The target was the PDZ domain of human Ligand of Numb protein X 2: TIEIHRSNPYIQLGISIVGGNETPLINIVIQEVYRDGVIARDGRLLAGDQILQVNNYNISNVSHNYARAVLSQPCNTLHLTVLRER

The starting antibody Fv, numbered sequentially along each chain, was: VH: EVQLVQSGAEVKKPGASVKVSCKASGYTFSKYSIHWVRQAPGQGLEWIGGISLLFDIIKYRRKFQGRVTMTADTSTSTVYMELSSLRSEDTAVYYCTREDNTLVSYNFQYWGQGTLVTVSS VL: DVQVTQSPSSLSASVGDRVTITCRSSQSVTDEYDLAELSWYLHKPGKAPQLLIYGASYRASGVPDRFSGSGSGTDFTLTISSLQPEDFATYYCLQSYSKPWTFGQGTKVEIK

Predicted starting complex, target first:
């Protein structure tokens, strides 16, 4: 689990995602970590990481649009549960 | 930096085919979709179709179905669009563009420089 | 297919004017979570299109503050709060809600 803090809760995380249960890639996977974004500055997350949970929301086996909605919600403290395959 | 570099201008006769290339650099090629958009003289922008390299899915606008083929070569990080049975109304500037999927919307942030295809007798 | 119509098709304005361009889709392009698949582009002759606004209201990197977007559902607007000489161009909205993705027909903005 990773904790990300934003002093402005509306600042975008600076990532893109792919996947969702309507696609062959069922789980939500980070496609890109944009330079100079919140996630890039934190430095712990990488392209290819799977995001399984965001705060109280489970985003394993959910639609792409649901995952985007959850990840785009404004909040100061974001608890991310991620999976990185070898 | 993300760059899309297209092949040069083409002049074709009606009935011929054209194949435009789009060489990508500055990102992981196989994880993104590339779309093609054209603009005929005096006309607006028109979406032609797109190829998802991650999922191996191709979608064309119906009016081009049967005349357009999109392919990719991962060893050269290059996408190709081939348009056959050319007509004079296919005269246009053709752009490749990368699909970006931000957390709030899809969009086209990165574009090739454009390739003029002229179809004339 | 989702049809997208811009209004007006063209306009003339003076430097410093506020300009509003509208985009209307034949069906909602805002999903059940209020995320709009609507973006705005600027296009000048001889250049590739330039992204201005995505998600209906988010400014792309490097885009001046005078550009703003709003709207949801089927009705969207692009506003240029104080028109500058470099803003003469044709503006397009794009719906990316369902394929085929469709552009509006364009709005040509001419500086008086």
């Amino acid at each position: 689990t990773i904790e990300i803090h934003r002093s402005n809760p509306y600042i975008q995380l600076g990532i893109s995602i792919v996947g969702g249960n309507e696609t062959p890639l069922i789980n939500i996977v980070i496609q890109e970590v944009y330079r100079d974004g919140v996630i890039a500055r934190d430095g712990r997350l990488l392209a290819g990481d799977q995001i399984l949970q965001v705060n109280n929301y489970n985003i394993s086996n959910v639609s792409h649009n649901y995952a985007r909605a959850v990840l785009s919600q404004p909040c100061n403290t974001l608890h991310l549960t991620v999976l990185r395959e070898r | 930096e993300v760059q899309l570099v297209q092949s040069g201008a083409e002049v074709k006769k009606p009935g011929a085919s054209v194949k435009v290339s789009c060489k990508a650099s500055g990102y992981t090629f196989s994880k993104y979709s590339i779309h093609w958009v054209r603009q005929a003289p005096g006309q607006g922008l028109e979406w032609i179709g797109g190829i998802s390299l991650l999922f191996d899915i191709i979608k064309y606008r119906r009016k081009f179905q049967g005349r357009v083929t999109m392919t990719a070569d991962t060893s050269t990080s290059t996408v190709y669009m081939e348009l056959s049975s050319l007509r004079s109304e296919d005269t246009a500037v053709y752009y490749c563009t990368r699909e970006d999927n931000t957390l709030v919307s899809y969009n086209f942030q990165y574009w090739g420089q454009g390739t003029l295809v002229t179809v004339s007798s | 297919d989702v049809q997208v119509t811009q209004s007006p098709s063209s306009l003339s304005a003076s430097v410093g004017d506020r300009v509003t361009i509208t985009c209307r889709s034949s069906q909602s392009v805002t999903d059940e979570y209020d995320l709009a698949e609507l973006s705005w582009y600027l296009h000048k002759p001889g250049k590739a299109p330039q992204l201005l606004i995505y998600g209906a209201s988010y400014r792309a990197s490097g885009v001046p503050d005078r550009f703003s977007g709003s709207g949801s559902g089927t009705d969207f607007t692009l506003t240029i709060s104080s028109l500058q000489p470099e803003d003469f161009a044709t503006y397009y909205c794009l719906q990316s809600y369902s394929k085929p993705w469709t552009f509006g027909q364009g709005t040509k903005v001419e500086i008086k």

All structures and effects described here were computed, not measured, and real binding may differ.

The first candidate carried heavy Leu103→Glu in CDR-H3. The starting antibody had no reliable placement on the target, so the leucine had no known partners. Predicted affinity stayed about level. Adding a charge left the placement just as uncertain, and the starting design remained the current lead.

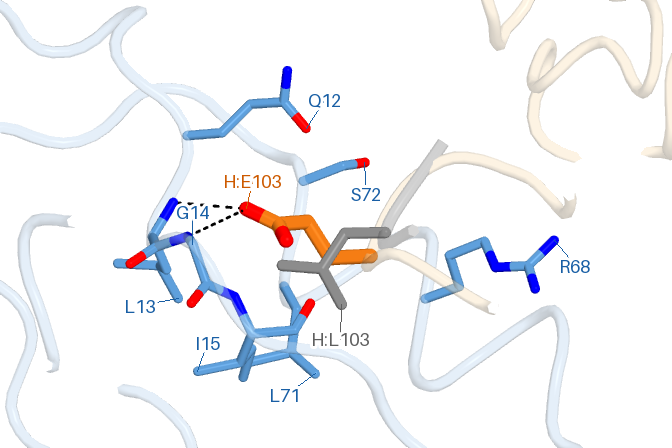
Heavy Leu103→Glu near target Ile15, Arg68 and Leu71, with the old side chain gray, the new one orange and target residues blue. Only one of the repeated predictions is pictured each time, with dashes for its possible hydrogen bonds; some don't hold up in repeat predictions, and the text doesn't count them.

Next came light Glu37→Asn, which neutralized a CDR-L1 acid whose contacts were likewise unknown. Predicted affinity fell. The charge may have been useful, but there was no dependable structure to show how.

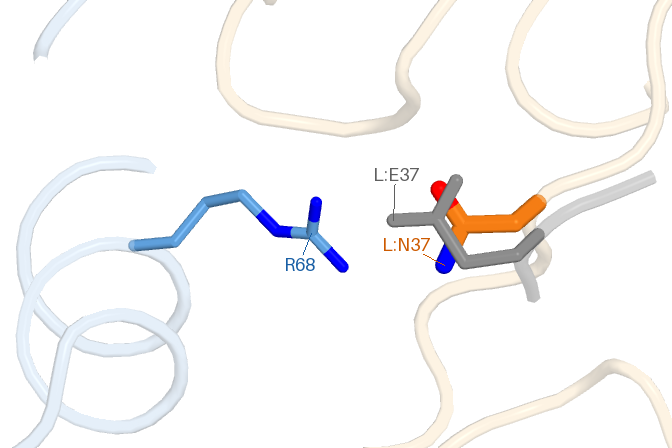
Light Glu37→Asn beside target Arg68.

Light Asp31→His exchanged another unplaced CDR-L1 acid for an imidazole ring. Predicted affinity was lower, and the complex remained too uncertain to suggest why.

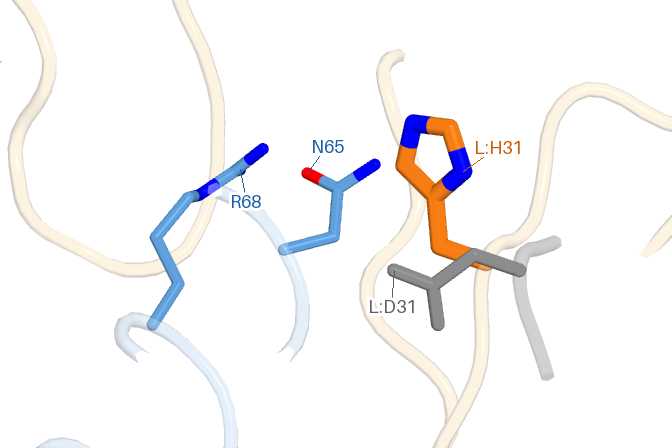
Light Asp31→His with target Asn65 and Arg68.

In the same loop, light Tyr33→Thr replaced an aromatic residue, also without assignable partners, with a small branched one. Predicted affinity fell. No clear binding mode emerged, so a loss of packing surface was only a guess.

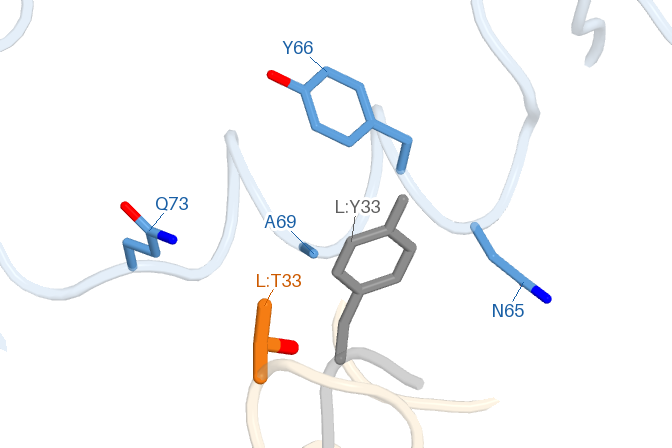
Light Tyr33→Thr near target Asn65, Tyr66 and Ala69.

The next candidate combined heavy Asn101→Gln, Leu103→Asn and Tyr106→Ala in CDR-H3, whose contacts were still undefined. Predicted affinity hardly moved. The placement stayed unresolved, and the starting design was kept.

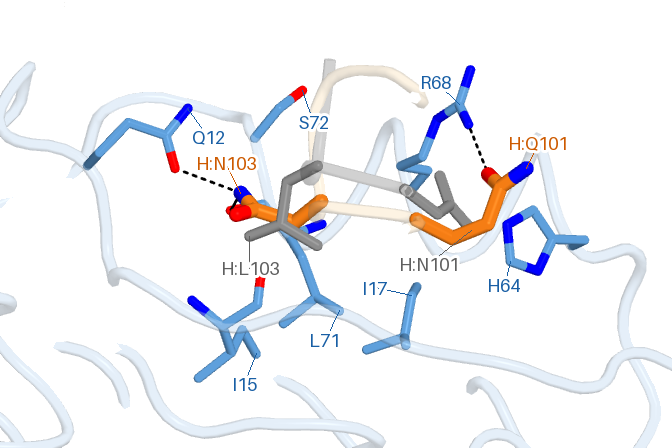
Heavy Leu103→Asn and Asn101→Gln among target Ile17, His64, Arg68 and Leu71.

Heavy Tyr32→His in CDR-H1, heavy Leu103→Pro and light Asp31→Asn then changed three loops at once, again from residues with no established contacts. Predicted affinity rose sharply, and this candidate became the current lead. The antibody now had a credible placement. Heavy His32 lay against target Gln31 and hydrogen-bonded to it. Heavy Pro103 rested on Leu71 and Ser72 of the target helix, with a backbone hydrogen bond to target Arg68, while light Asn31 grazed target Asn65. This comparison alone could not apportion the credit.

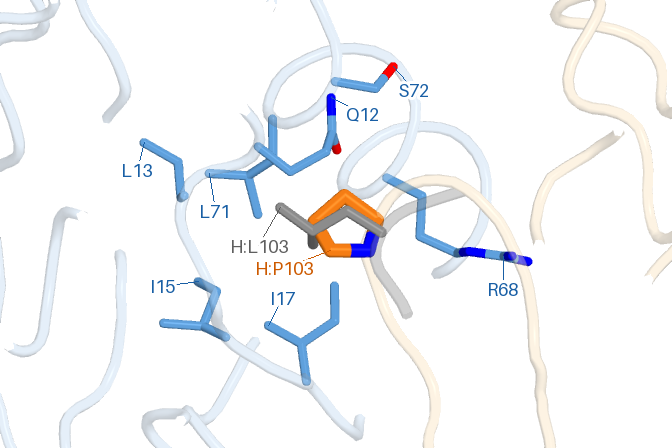
Heavy Leu103→Pro near target Arg68, Leu71 and Ser72.

Heavy Pro103→Leu reversed one of those replacements, removing the ring that met target Leu71 and Ser72. Predicted affinity was essentially unchanged, and proline stayed. The leucine kept the backbone bond to target Arg68 and reached target Ile15, Ile17 and Leu71. Elsewhere, heavy Tyr106 gained a hydrogen bond to target His64, while heavy His32 and Asn101 lost bonds to target Gln31 and Ile17, respectively. These shifts may have cancelled out, and proline itself was evidently not essential.

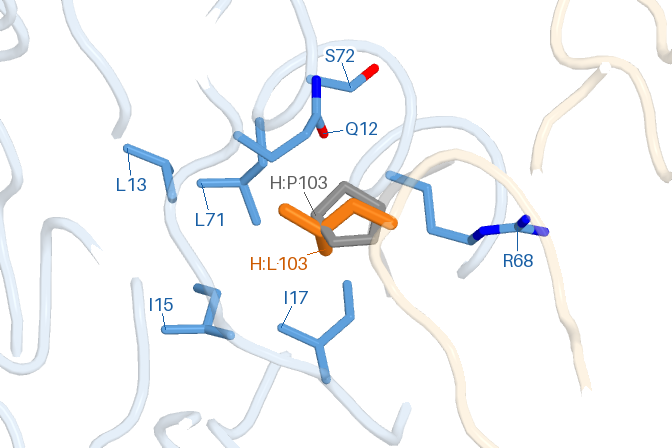
Heavy Pro103→Leu with target Ile15, Ile17 and Leu71.

Another reversal, heavy His32→Tyr, replaced the histidine that bonded to target Gln31. Predicted affinity was lower. The tyrosine still touched target Gln31 and formed hydrogen bonds with its backbone and with target Glu32, but heavy Asp100 lost its packing against target Tyr34. The smaller ring probably fitted this strand better, despite the tyrosine's new bonds.

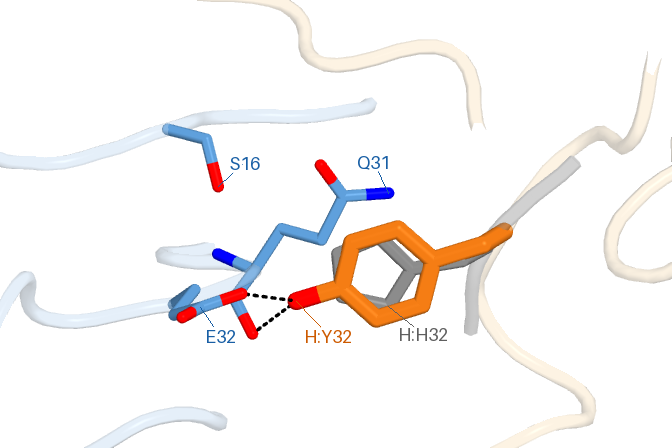
Heavy His32→Tyr beside target Ser16, Gln31 and Glu32.

Heavy Ile57→Thr altered a CDR-H2 residue with no consistent target contact. Predicted affinity rose, and the replacement joined the current lead. The threonine made no lasting contact either, so the interface did not explain the gain.

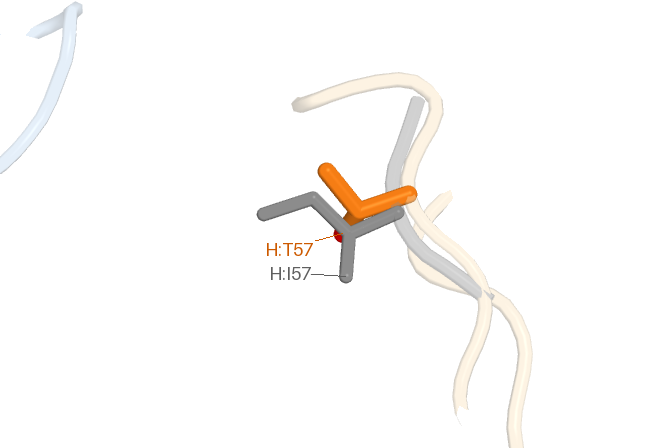
Heavy Ile57→Thr, with no target residue near enough to be drawn.

The following candidate combined heavy Pro103→Leu with light Leu35→Phe in CDR-L1 and light Tyr58→Phe in CDR-L2. The proline had sat against the target helix, the leucine against target Arg68 and Ala69, and the tyrosine against target Gln12. Predicted affinity fell steeply, and the antibody could no longer be placed reliably. Since heavy Leu103 had been tolerated earlier, suspicion fell on the added bulk at light 35, the missing hydroxyl at light 58, or the combination.

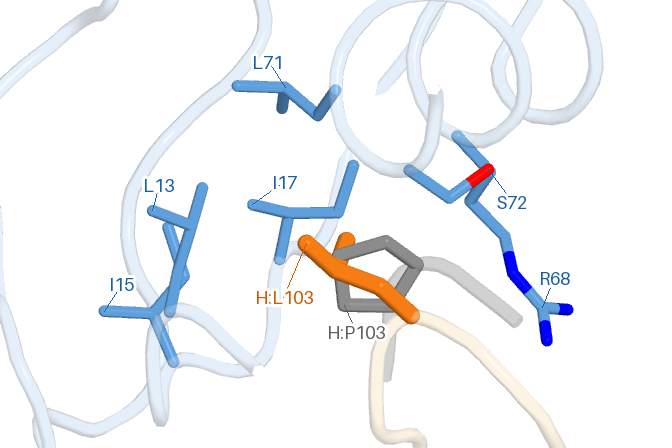
Heavy Pro103→Leu among target Ile15, Arg68, Leu71 and Ser72.

Heavy Asn101→Leu removed an amide that hydrogen-bonded to target His64 and to the backbone of target Ile17. The result was lower predicted affinity. The leucine preserved a separate main-chain bond with target Ile17 and leaned on target His64 and Arg68, but heavy Thr102 lost its backbone bond to that arginine. Nonpolar contact apparently could not make up for the polar links.

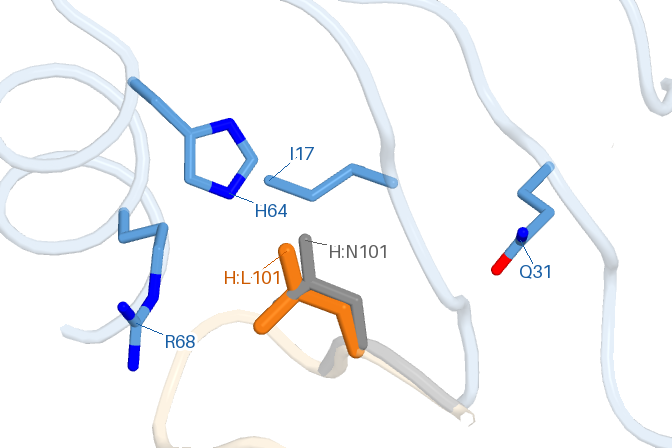
Heavy Asn101→Leu near target Ile17, His64 and Arg68.

In CDR-H2, heavy Leu54→Ser shortened a side chain that lay against target Val18. Predicted affinity fell. The serine scarcely reached the valine, and although heavy Phe55 picked up that contact, this hydrophobic spot seemed to prefer leucine.

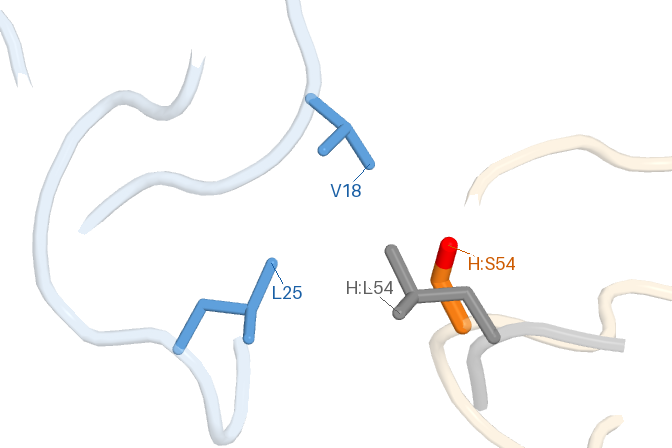
Heavy Leu54→Ser with target Val18 and Leu25.

Heavy Asn101→Leu, heavy Pro103→Leu and light Asn31→Asp were then made together. The old residues had contacted target Ile17 and the helix from His64 to Ser72. Predicted affinity was much lower, and no trustworthy complex remained. Heavy Leu101 had already been costly alone, and the restored light-chain acid may have added to that, though its effect was not isolated.

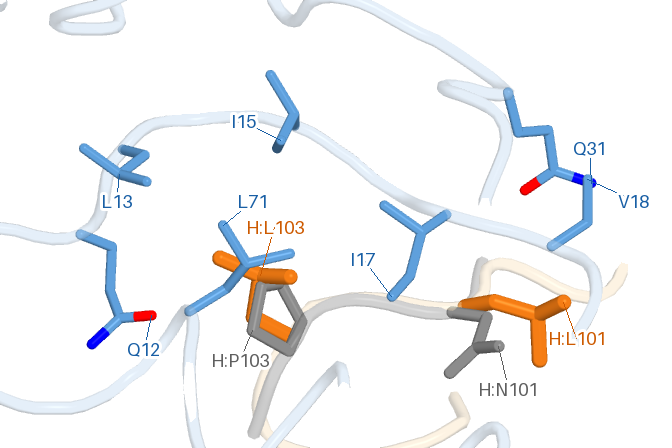
Heavy Pro103→Leu and Asn101→Leu near target Ile15, Ile17, Gln31 and Leu71.

Heavy Val104→Tyr enlarged a CDR-H3 residue that only skimmed target Gln12, Arg68 and Ser72. Predicted affinity was lower. The tyrosine settled against target Gln12 and Ser72, and new hydrogen bonds appeared elsewhere, but heavy Pro103 lost its packing with target Ser72 and heavy Thr102 its backbone bond to target Arg68. The ring may have crowded its neighbours.

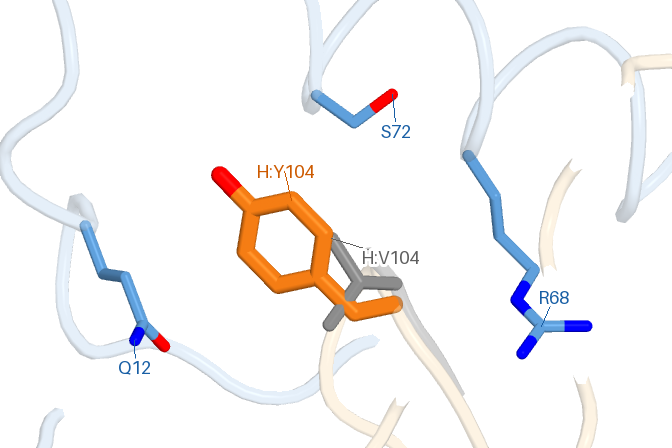
Heavy Val104→Tyr with target Gln12, Arg68 and Ser72.

Light Asn31→Tyr put a large ring where the asparagine had only brushed target Asn65. Predicted affinity fell sharply, and the binding mode became uncertain. Such a faint contact hardly explained the loss, but the position may have needed a compact residue to preserve the shape of CDR-L1.

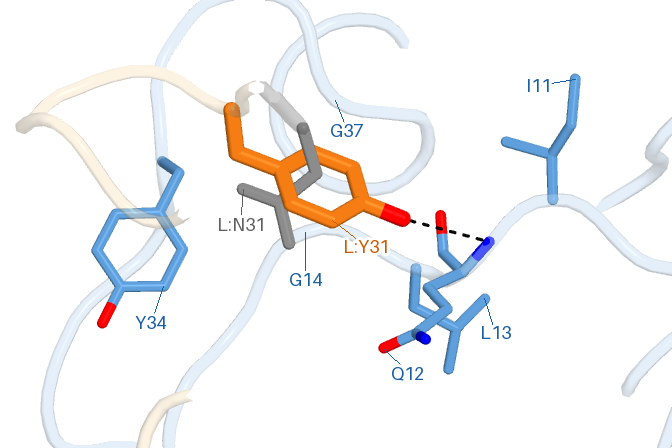
Light Asn31→Tyr near target Gln12, Leu13 and Tyr34, with the old binder superimposed on the new pose.

Heavy Ser105→Gly removed the side chain of a CDR-H3 residue in marginal contact with target Arg68. Predicted affinity was higher, making this candidate the current lead. The glycine touched the arginine just as lightly, but heavy Asn101 traded its side-chain bonds to target Ile17 and His64 for hydrogen bonds and packing with target Gln31, while heavy Thr102 lost its backbone bond to target Arg68. Glycine's flexibility probably let the loop resettle.

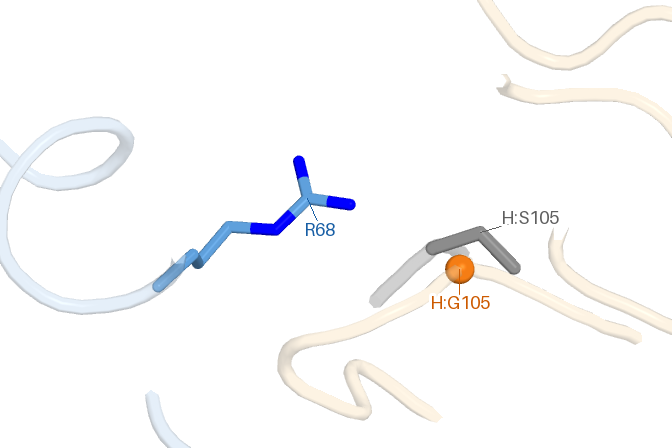
Heavy Ser105→Gly beside target Arg68.

That candidate was the best overall, carrying heavy Tyr32→His, Ile57→Thr, Leu103→Pro and Ser105→Gly with light Asp31→Asn. Its predicted affinity was far higher than the starting antibody's, although confidence in its interface was only moderate. Its sequence was: VH: EVQLVQSGAEVKKPGASVKVSCKASGYTFSKHSIHWVRQAPGQGLEWIGGISLLFDTIKYRRKFQGRVTMTADTSTSTVYMELSSLRSEDTAVYYCTREDNTPVGYNFQYWGQGTLVTVSS VL: DVQVTQSPSSLSASVGDRVTITCRSSQSVTNEYDLAELSWYLHKPGKAPQLLIYGASYRASGVPDRFSGSGSGTDFTLTISSLQPEDFATYYCLQSYSKPWTFGQGTKVEIK

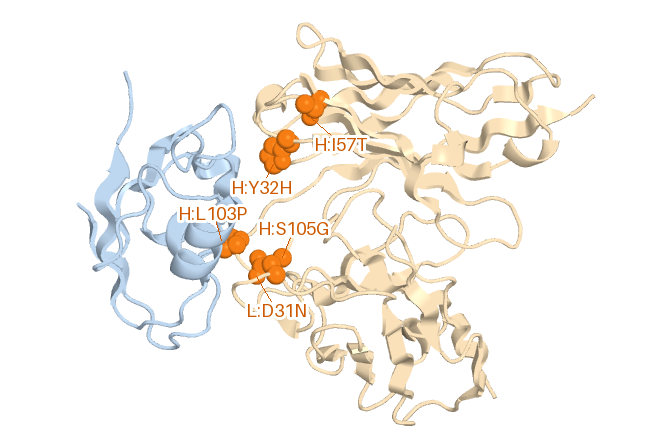
The whole final complex, with the target pale blue, the binder pale orange and side chains that differ from the start as orange spheres.

Against this target, the predictions favored a CDR-H3 bridging the strands and the helix, with polar heavy Asn101 at target Ile17 and Gln31, proline or leucine at heavy 103 against target Leu71, and small residues at heavy 104 and 105. Heavy His32 bonded to target Gln31, and hydrophobic heavy Leu54 and Phe55 covered target Val18 and the loop around Leu25. Light Tyr33 and Leu35 lay along the helix, while salt bridges joined light Glu37 to target Arg68 and heavy Arg98 to target Glu32. The predictions disfavored tyrosine at heavy 32 or 104, rings at light 31, leucine at heavy 101 and serine at heavy 54, as well as losing the ring of light Tyr33 or the charge of light Glu37.